The target is a bacterial 3′-5′ exonuclease, or possibly one domain of it.

Target sequence: MYTAADLENILFIDCETAPIAPSYDQLPARFQPLWDRKSQRYQDDTKRLSPQSLFEQKAGIHAEFAQIVCISAGYLRFDEGGIPHMTMKSYCGPDEASNLKEFGRMIDKYSAVKDGRYLCAHNGKEFDFPFLGRRFVIQQLPIPYLLRVQGRKPWETQFIDTMELWKFGDYKSYTSLDLLTAVLDIPSPKDDMDGSQVASVFWKDRNYDRIQTYCEKDVISTAQVLLRMSRLPLIPMVEGAW

Starting minibinder: MEELKAVREAVGMTDEEYAELQALAEEVLDRINKISFDDLVTQMVIKFPGFDPENEEQIQALQNLYIALKEAKAKQ

This is the structural model for those sequences.
Amino acid sequence: MYTAADLENILFIDCETAPIAPSYDQLPARFQPLWDRKSQRYQDDTKRLSPQSLFEQKAGIHAEFAQIVCISAGYLRFDEGGIPHMTMKSYCGPDEASNLKEFGRMIDKYSAVKDGRYLCAHNGKEFDFPFLGRRFVIQQLPIPYLLRVQGRKPWETQFIDTMELWKFGDYKSYTSLDLLTAVLDIPSPKDDMDGSQVASVFWKDRNYDRIQTYCEKDVISTAQVLLRMSRLPLIPMVEGAW
Amino acid sequence: MEELKAVREAVGMTDEEYAELQALAEEVLDRINKISFDDLVTQMVIKFPGFDPENEEQIQALQNLYIALKEAKAKQ
């Protein structure tokens, strides 16, 4: 699918999000009725869900009600034996504007080094990339060049999406990163946080390092999926080290 | 190595960042004949927030380091 040289021109990213408030009740008063309306599509015909429960469960996927709490970026290089290694950098913590500003500076410098560079994320075309673009605007920061899709045709974007690549023309299929790594026989860490826990870890625990570790794991997993799909060696993982 | 110190000075690296640069240089030395200068620039951009690939002084310092690493490898 891709050559080693192609993969060296890809920056792998993952984002973790948390609601803009610790709870629905702490959401600014103007936002509460807006959330009530937005979340109506999640109501179960057999059981009415409270705005509080819906906010806790669903706010994290909506850029208007949630914020970036971590961004991780990975760059692949192949050694003399053809084994890939990743250089990783993360922007994690409670100051979204600062994290976005530094991430945006980095990827603008990254794209300035040479032409033909791409961003890659699992389901990134439907989640990470549009979420990032929206949060840059909300924070009144300039949108980095690689994330500027407004006025571009779909084939002009420099995005690679491993979920999209796994569709093979079945545009209705959605395959989680966890399932895909299992199917492709890619090692998974023994002890793992899942995405549903990010909000609690961010607001209650204030444990940004744990979110960063989880986010970096997903960047590595996304790269491993693309390596396996390209019939290239995997990034070496020490068994039990995760 | 004088070239590592020149990069540190041009970028304004902390002690911690300089230690990371030294570790990067050791890693890169082993594979220096397989990586391009642009690959080294890319790693600098990702690792070091103060590095600016459009800064002529910083790029020149990094070019001098890249050449020095190639020369050091050739002597092995």
């Amino acid at each position: 699918m891709y050559t080693a040289a192609d993969l060296e021109n890809i920056l792998f990213i993952d984002c973790e999000t948390a609601p803009i408030a610790p709870s629905y009740d702490q959401l600014p008063a103007r936002f509460q009725p807006l959330w009530d309306r937005k979340s109506q599509r999640y109501q179960d015909d057999t059981k009415r869900l409270s705005p509080q429960s819906l906010f806790e469960q669903k706010a994290g996927i909506h850029a208007e009600f949630a914020q970036i709490v971590c961004i991780s970026a990975g760059y692949l290089r192949f050694d003399e034996g053809g084994i890939p290694h990743m250089t990783m950098k993360s922007y994690c913590g409670p100051d979204e504007a600062s994290n976005l500003k530094e991430f945006g500076r980095m990827i603008d410098k990254y794209s300035a080094v040479k032409d033909g560079r791409y961003l890659c994320a699992h389901n990134g075309k439907e989640f990470d990339f549009p979420f990032l673009g929206r949060r840059f605007v909300i924070q009144q920061l300039p949108i980095p060049y690689l994330l500027r899709v407004q006025g571009r045709k779909p084939w002009e974007t420099q995005f690679i999406d491993t979920m999209e690549l796994w569709k093979f023309g079945d545009y209705k299929s959605y395959t989680s990163l966890d399932l895909l790594t299992a199917v492709l026989d890619i090692p998974s860490p023994k002890d793992d946080m899942d995405g549903s826990q990010v909000a609690s870890v961010f607001w209650k625990d204030r444990n940004y390092d744990r979110i960063q570790t989880y986010c970096e794991k997903d960047v590595i997993s996304t790269a491993q999926v693309l390596l396996r799909m390209s019939r290239l060696p995997l990034i070496p993982m020490v068994e039990g080290a995760w | 190595m004088e070239e590592l110190k020149a990069v540190r000075e041009a970028v304004g690296m902390t002690d911690e960042e300089y230690a990371e640069l030294q570790a990067l240089a050791e890693e890169v030395l082993d594979r220096i004949n397989k990586i391009s200068f642009d690959d080294l620039v890319t790693q600098m951009v990702i690792k070091f927030p103060g590095f600016d690939p459009e800064n002529e002084e910083q790029i020149q310092a990094l070019q001098n380091l890249y050449i020095a690493l190639k020369e050091a490898k050739a002597k092995q």

All structures and binding effects described here are computed predictions, not experimental measurements.

The first variant changes the binder's Thr42 to Glu and Pro49 to Tyr. Thr42, in helix 3, rests against the target's Tyr75 and Tyr110 and hydrogen-bonds to Arg117, while the loop backbone at Pro49 bonds to the target's Lys109. Predicted affinity is far lower, and no reliable binding arrangement emerges. A charge may be unwelcome beside the two tyrosines, or the loop may need proline's rigidity.

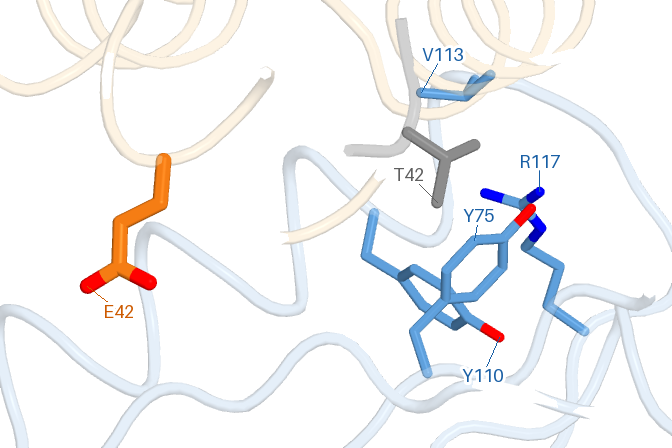
Thr42 to Glu, overlaid on the earlier pose near target Tyr75, Tyr110 and Arg117, with the old side chain gray, the new one orange and target residues blue. Each close-up shows one of several predicted models, with close polar atoms joined by dashes; some don't hold up in repeat predictions, and the text doesn't count them.

Next come Arg31 to Met and Pro53 to Tyr, both in binder loops. Arg31 lies against the target's Asp79 and like-charged Arg77, and Pro53 touches its Lys109. Predicted affinity is essentially unchanged, so the starting design remains the current lead. Met31 keeps both neighbors and adds the target's His85, while Tyr53 stays on Lys109. The changes could each be neutral, or they could cancel.

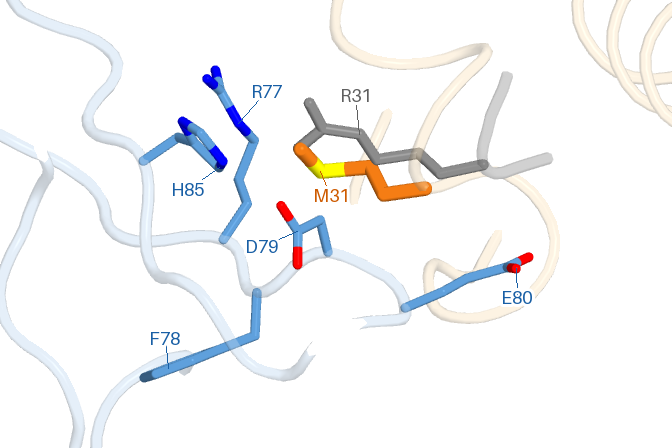
Arg31 to Met, with target Arg77, Asp79 and His85.

Another variant pairs Arg31 to Val with Ile46 to Met. Ile46, in helix 3, sits on the target's Tyr75. This design underperforms in silico. Met46 trades Tyr75 for the target's Leu11, Thr87 and Met106, and Val31 reaches only Asp79. The binder's Glu27 and Gln43 also lose hold of the target's Arg77, which may contribute.

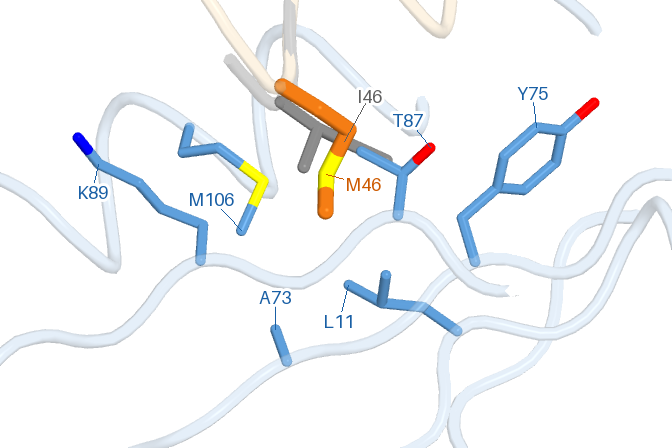
Ile46 to Met, with target Leu11, Tyr75, Thr87 and Met106.

Asp38 to Ile is then tried with Pro49 to Trp. Asp38, in helix 3, touches the target's Val113, and Pro49 supplies its backbone bond to Lys109. The variant is predicted to bind much more weakly and has no dependable placement. A large ring at 49 is again a suspect, though Ile38 could equally be responsible.

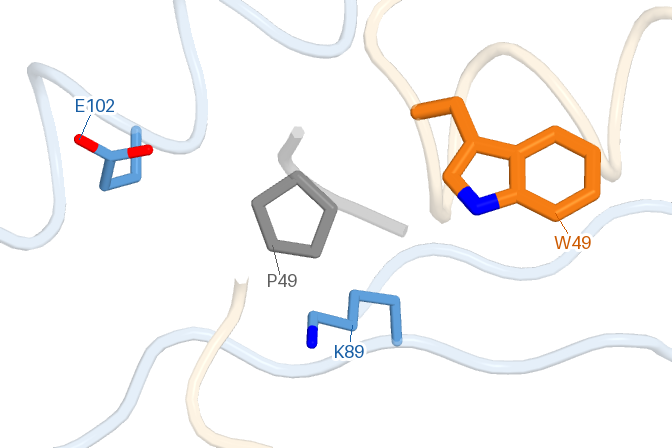
Pro49 to Trp, overlaid on the earlier pose near target Lys89 and Glu102.

Arg31 to Glu reverses the binder's charge beside the target's Arg77, while Pro53 to Val replaces a ring that rests on Lys109. The pair is expected to reduce affinity. Glu31 does form a salt bridge with Arg77, but it also lies against the target's acidic Asp79. Val53 leaves Lys109 and only grazes the target's Ala112 and Val113. Either drawback could outweigh the new bridge.

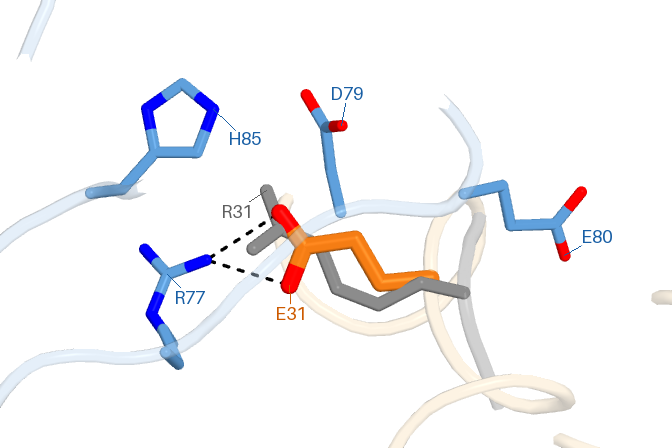
Arg31 to Glu, with target Arg77 and Asp79.

The next variant combines Asp38 to Ile, beside the target's Val113, with Glu54 to Ile, at a binder loop position with no stable target contact. Predicted affinity is much lower, and the complex cannot be modelled with confidence. Both variants carrying Ile38 have fared badly, perhaps because an acid better suits the target's nearby Lys114 and Arg117, but neither isolates that change.

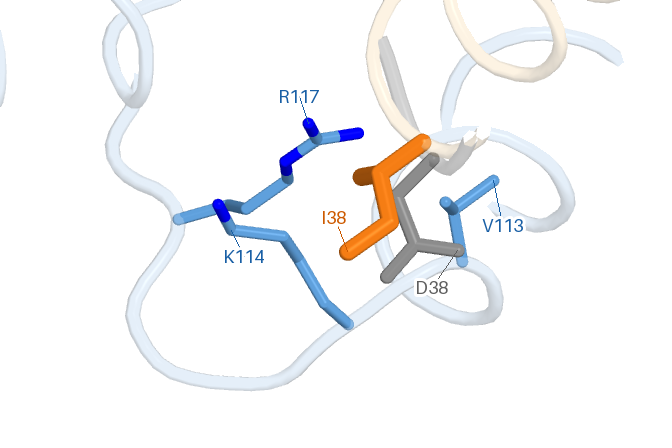
Asp38 to Ile, overlaid on the earlier pose near target Val113, Lys114 and Arg117.

Glu27 to Lys comes with Pro49 to Arg. Glu27, in helix 2, forms a salt bridge with the target's Arg77, and Pro49 bonds to Lys109 through its backbone. The result is predicted to bind more weakly. Arg49 preserves that bond, so proline is not essential for it, and pairs with the target's Glu102, though close to the like-charged Arg105. Lys27 finds no lasting partner, and its lost bridge is a plausible cost.

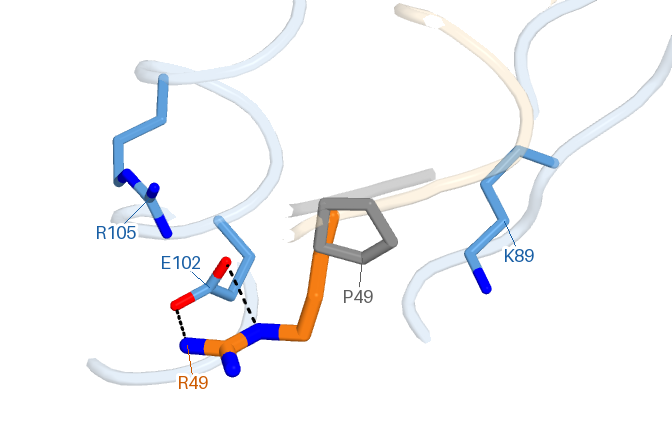
Pro49 to Arg, with target Glu102 and Arg105.

Two neighbors in helix 3 change together, Ile46 to Thr and Lys47 to Arg. The originals rest on the target's Tyr75 and Thr87, respectively. The variant underperforms badly in silico, with no trustworthy pose. Threonine is smaller and more polar than isoleucine and may cover this largely nonpolar patch poorly, although Arg47 may share the blame.

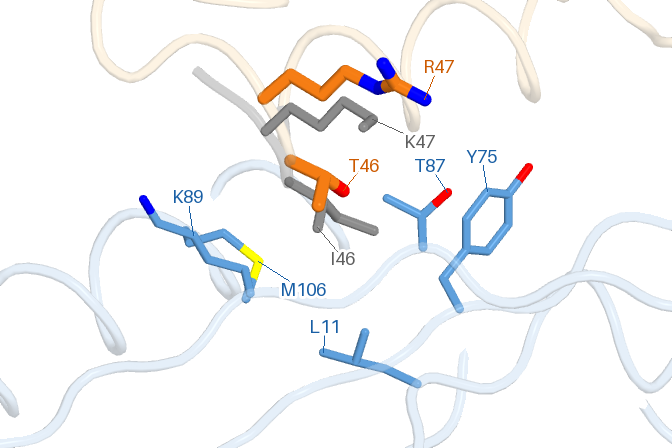
Ile46 to Thr and Lys47 to Arg, with target Tyr75, Thr87 and Met106.

Pro53 to Tyr is now tested alone, at the loop position touching the target's Lys109. Predicted affinity is far lower. Tyr53 still touches Lys109, and the binder's Val45 loses the target's Tyr110, a small difference for so large a drop. The earlier neutral pairing suggests that Met31 offset a real penalty here.

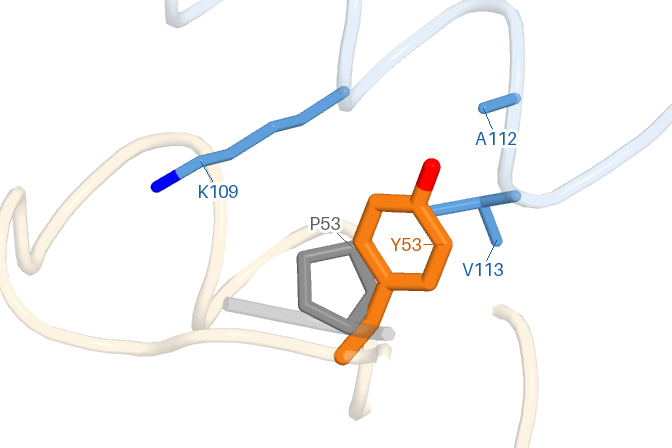
Pro53 to Tyr, with target Lys109, Ala112 and Val113.

The following variant has Lys34 to Arg and Asp39 to Asn. Lys34, in a loop, touches the target's Glu80. Asp39, in helix 3, hydrogen-bonds to the target's Tyr75 but sits near its acidic Glu8. This design outperforms in silico and becomes the current lead, carrying both changes forward. Arg34 spans Asp79 and Glu80, while Asn39 lies on Tyr75 and bonds to the target's Leu76 backbone. Broader contact with the acidic pair and relief of repulsion from Glu8 may both help.

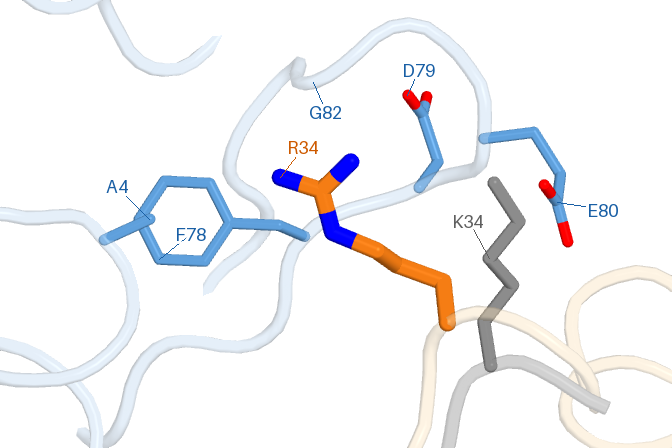
Lys34 to Arg, with target Phe78, Asp79 and Glu80.

On this background come Arg31 to His and Lys47 to Glu. Arg31 now forms a salt bridge with the target's Asp79, and Lys47 touches Thr87. The pair is expected to enhance affinity, and both changes join the current lead. His31 stays against Asp79 and hydrogen-bonds to the target's Glu80 backbone, while Glu47 remains on Thr87. The new bond may matter, but the two contributions cannot be separated.

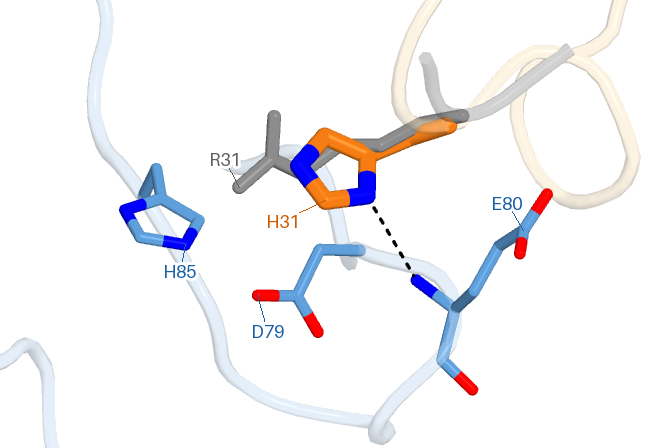
Arg31 to His, with target Asp79, Glu80 and His85.

Asn39 to Asp restores the original residue where the binder's amide now hydrogen-bonds to the target's Tyr75. The variant is predicted to bind far more weakly. Asp39 gains a salt bridge with the target's Lys114 but again sits near Glu8. Because this change stands alone, it shows a preference for the amide, probably because it avoids that repulsion.

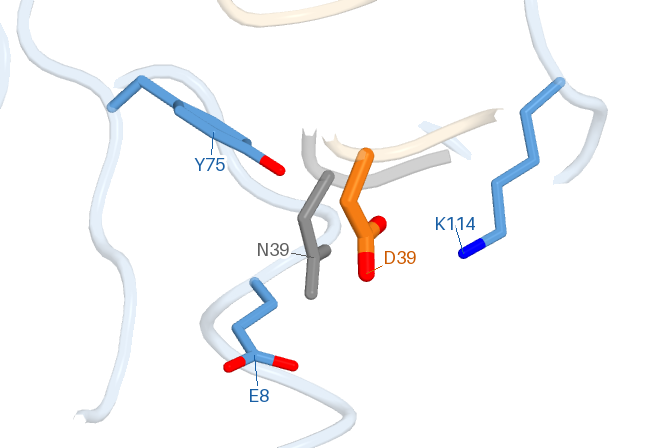
Asn39 to Asp, with target Glu8, Tyr75 and Lys114.

Glu27 to Lys returns, this time with Val45 to Leu. Glu27 pairs with the target's Arg77, and Val45, in helix 3, nestles against its Met106, Lys109 and Tyr110. Predicted affinity is lower. Leu45 keeps the same partners, whereas Lys27 moves to the target's Trp242. Both Lys27 variants give up the salt bridge and lose ground, which suggests, without proving, that the acid is useful.

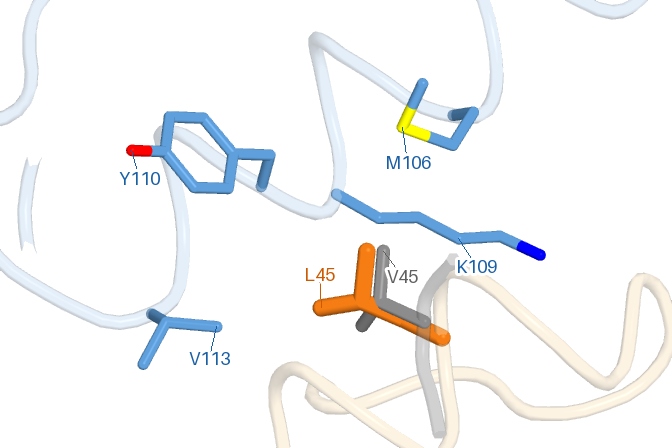
Val45 to Leu, with target Met106, Lys109 and Tyr110.

A single change, Glu47 to Asn, shortens and neutralizes the binder side chain on the target's Thr87. It is predicted to bind more tightly, and Asn47 enters the current lead. Asn47 hardly reaches Thr87, so its own contacts do not explain the gain. Helix 3 may settle better, since the binder's Asp38 regains Val113 and Asn39 now lies on Tyr75 and hydrogen-bonds to Glu8.

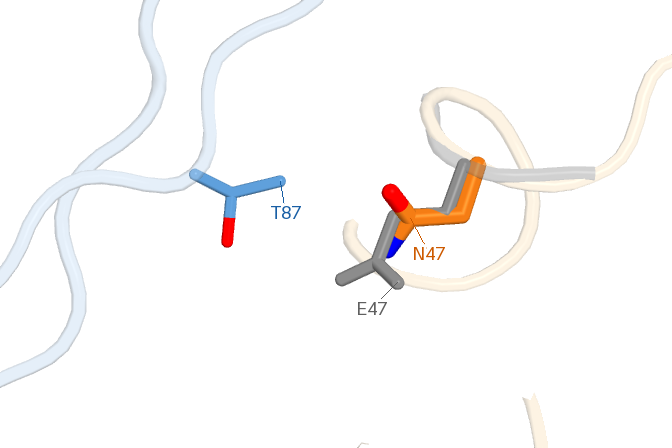
Glu47 to Asn, with target Thr87.

Asn39 to Asp is tried in this setting, where the amide bonds to the target's Glu8 and Leu76 backbone. The change is expected to reduce affinity sharply. Asp39 bonds to Tyr75 but loses both of those links. A carboxylate normally cannot donate a hydrogen bond and repels Glu8, which likely explains its cost on both backgrounds.

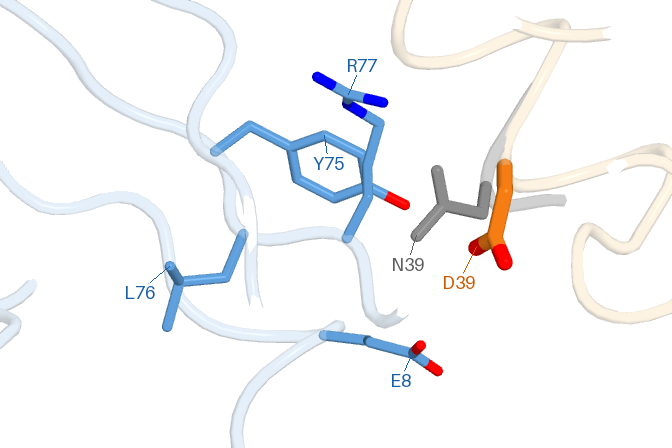
Asn39 to Asp, with target Glu8, Tyr75 and Leu76.

His31 to Asn is combined with Ile46 to Lys. His31 contacts the target's Asp79 and Glu80 backbone, and Ile46 fits against its Tyr75, Thr87 and Lys89. The variant underperforms by a wide margin in silico and yields no convincing pose. Burying a positive charge beside Lys89 is a likely problem, though losing histidine may also count.

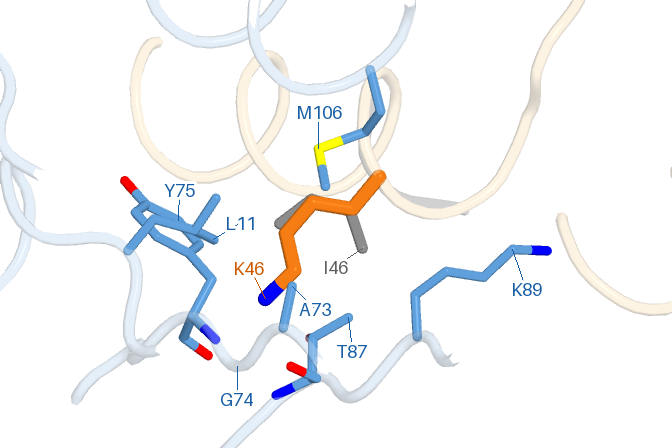
Ile46 to Lys, overlaid on the earlier pose near target Tyr75, Thr87 and Lys89.

The best design overall carries Arg31 to His, Lys34 to Arg, Asp39 to Asn and Lys47 to Asn. Its predicted affinity is far higher than that of the starting design, and its interface is modelled with confidence.

Final minibinder: MEELKAVREAVGMTDEEYAELQALAEEVLDHINRISFDNLVTQMVINFPGFDPENEEQIQALQNLYIALKEAKAKQ

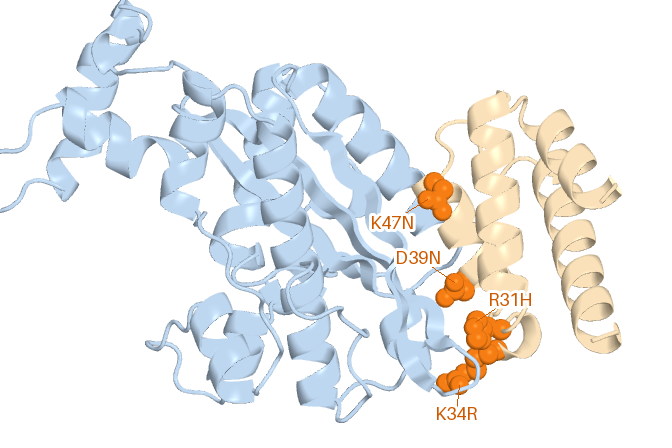
The final complex, with the target pale blue, the binder pale orange and side chains that differ from the start as orange spheres.

The predictions favor a binder whose helix 3 lays small or nonpolar side chains (Val41, Thr42, Val45 and Ile46) across the target's Tyr75, Met106, Tyr110 and Val113. The clearest preference is for a neutral amide at binder position 39, beside the target's Glu8. Asn is also favored over Glu at 47, and Pro over Tyr at 53. On evidence from paired changes, His31 and Arg34 suit the target's Asp79 and Glu80, and an acid at 27 suits its Arg77. The binder's backbone at 49 and 51 holds the target's Lys109.

Above all, the predictions argue against Asp at 39. They also discourage Lys at 27, Ile at 38, Glu at 42, polar or charged residues at 46 and large aromatic rings at 49, although each of these is tested only alongside another change.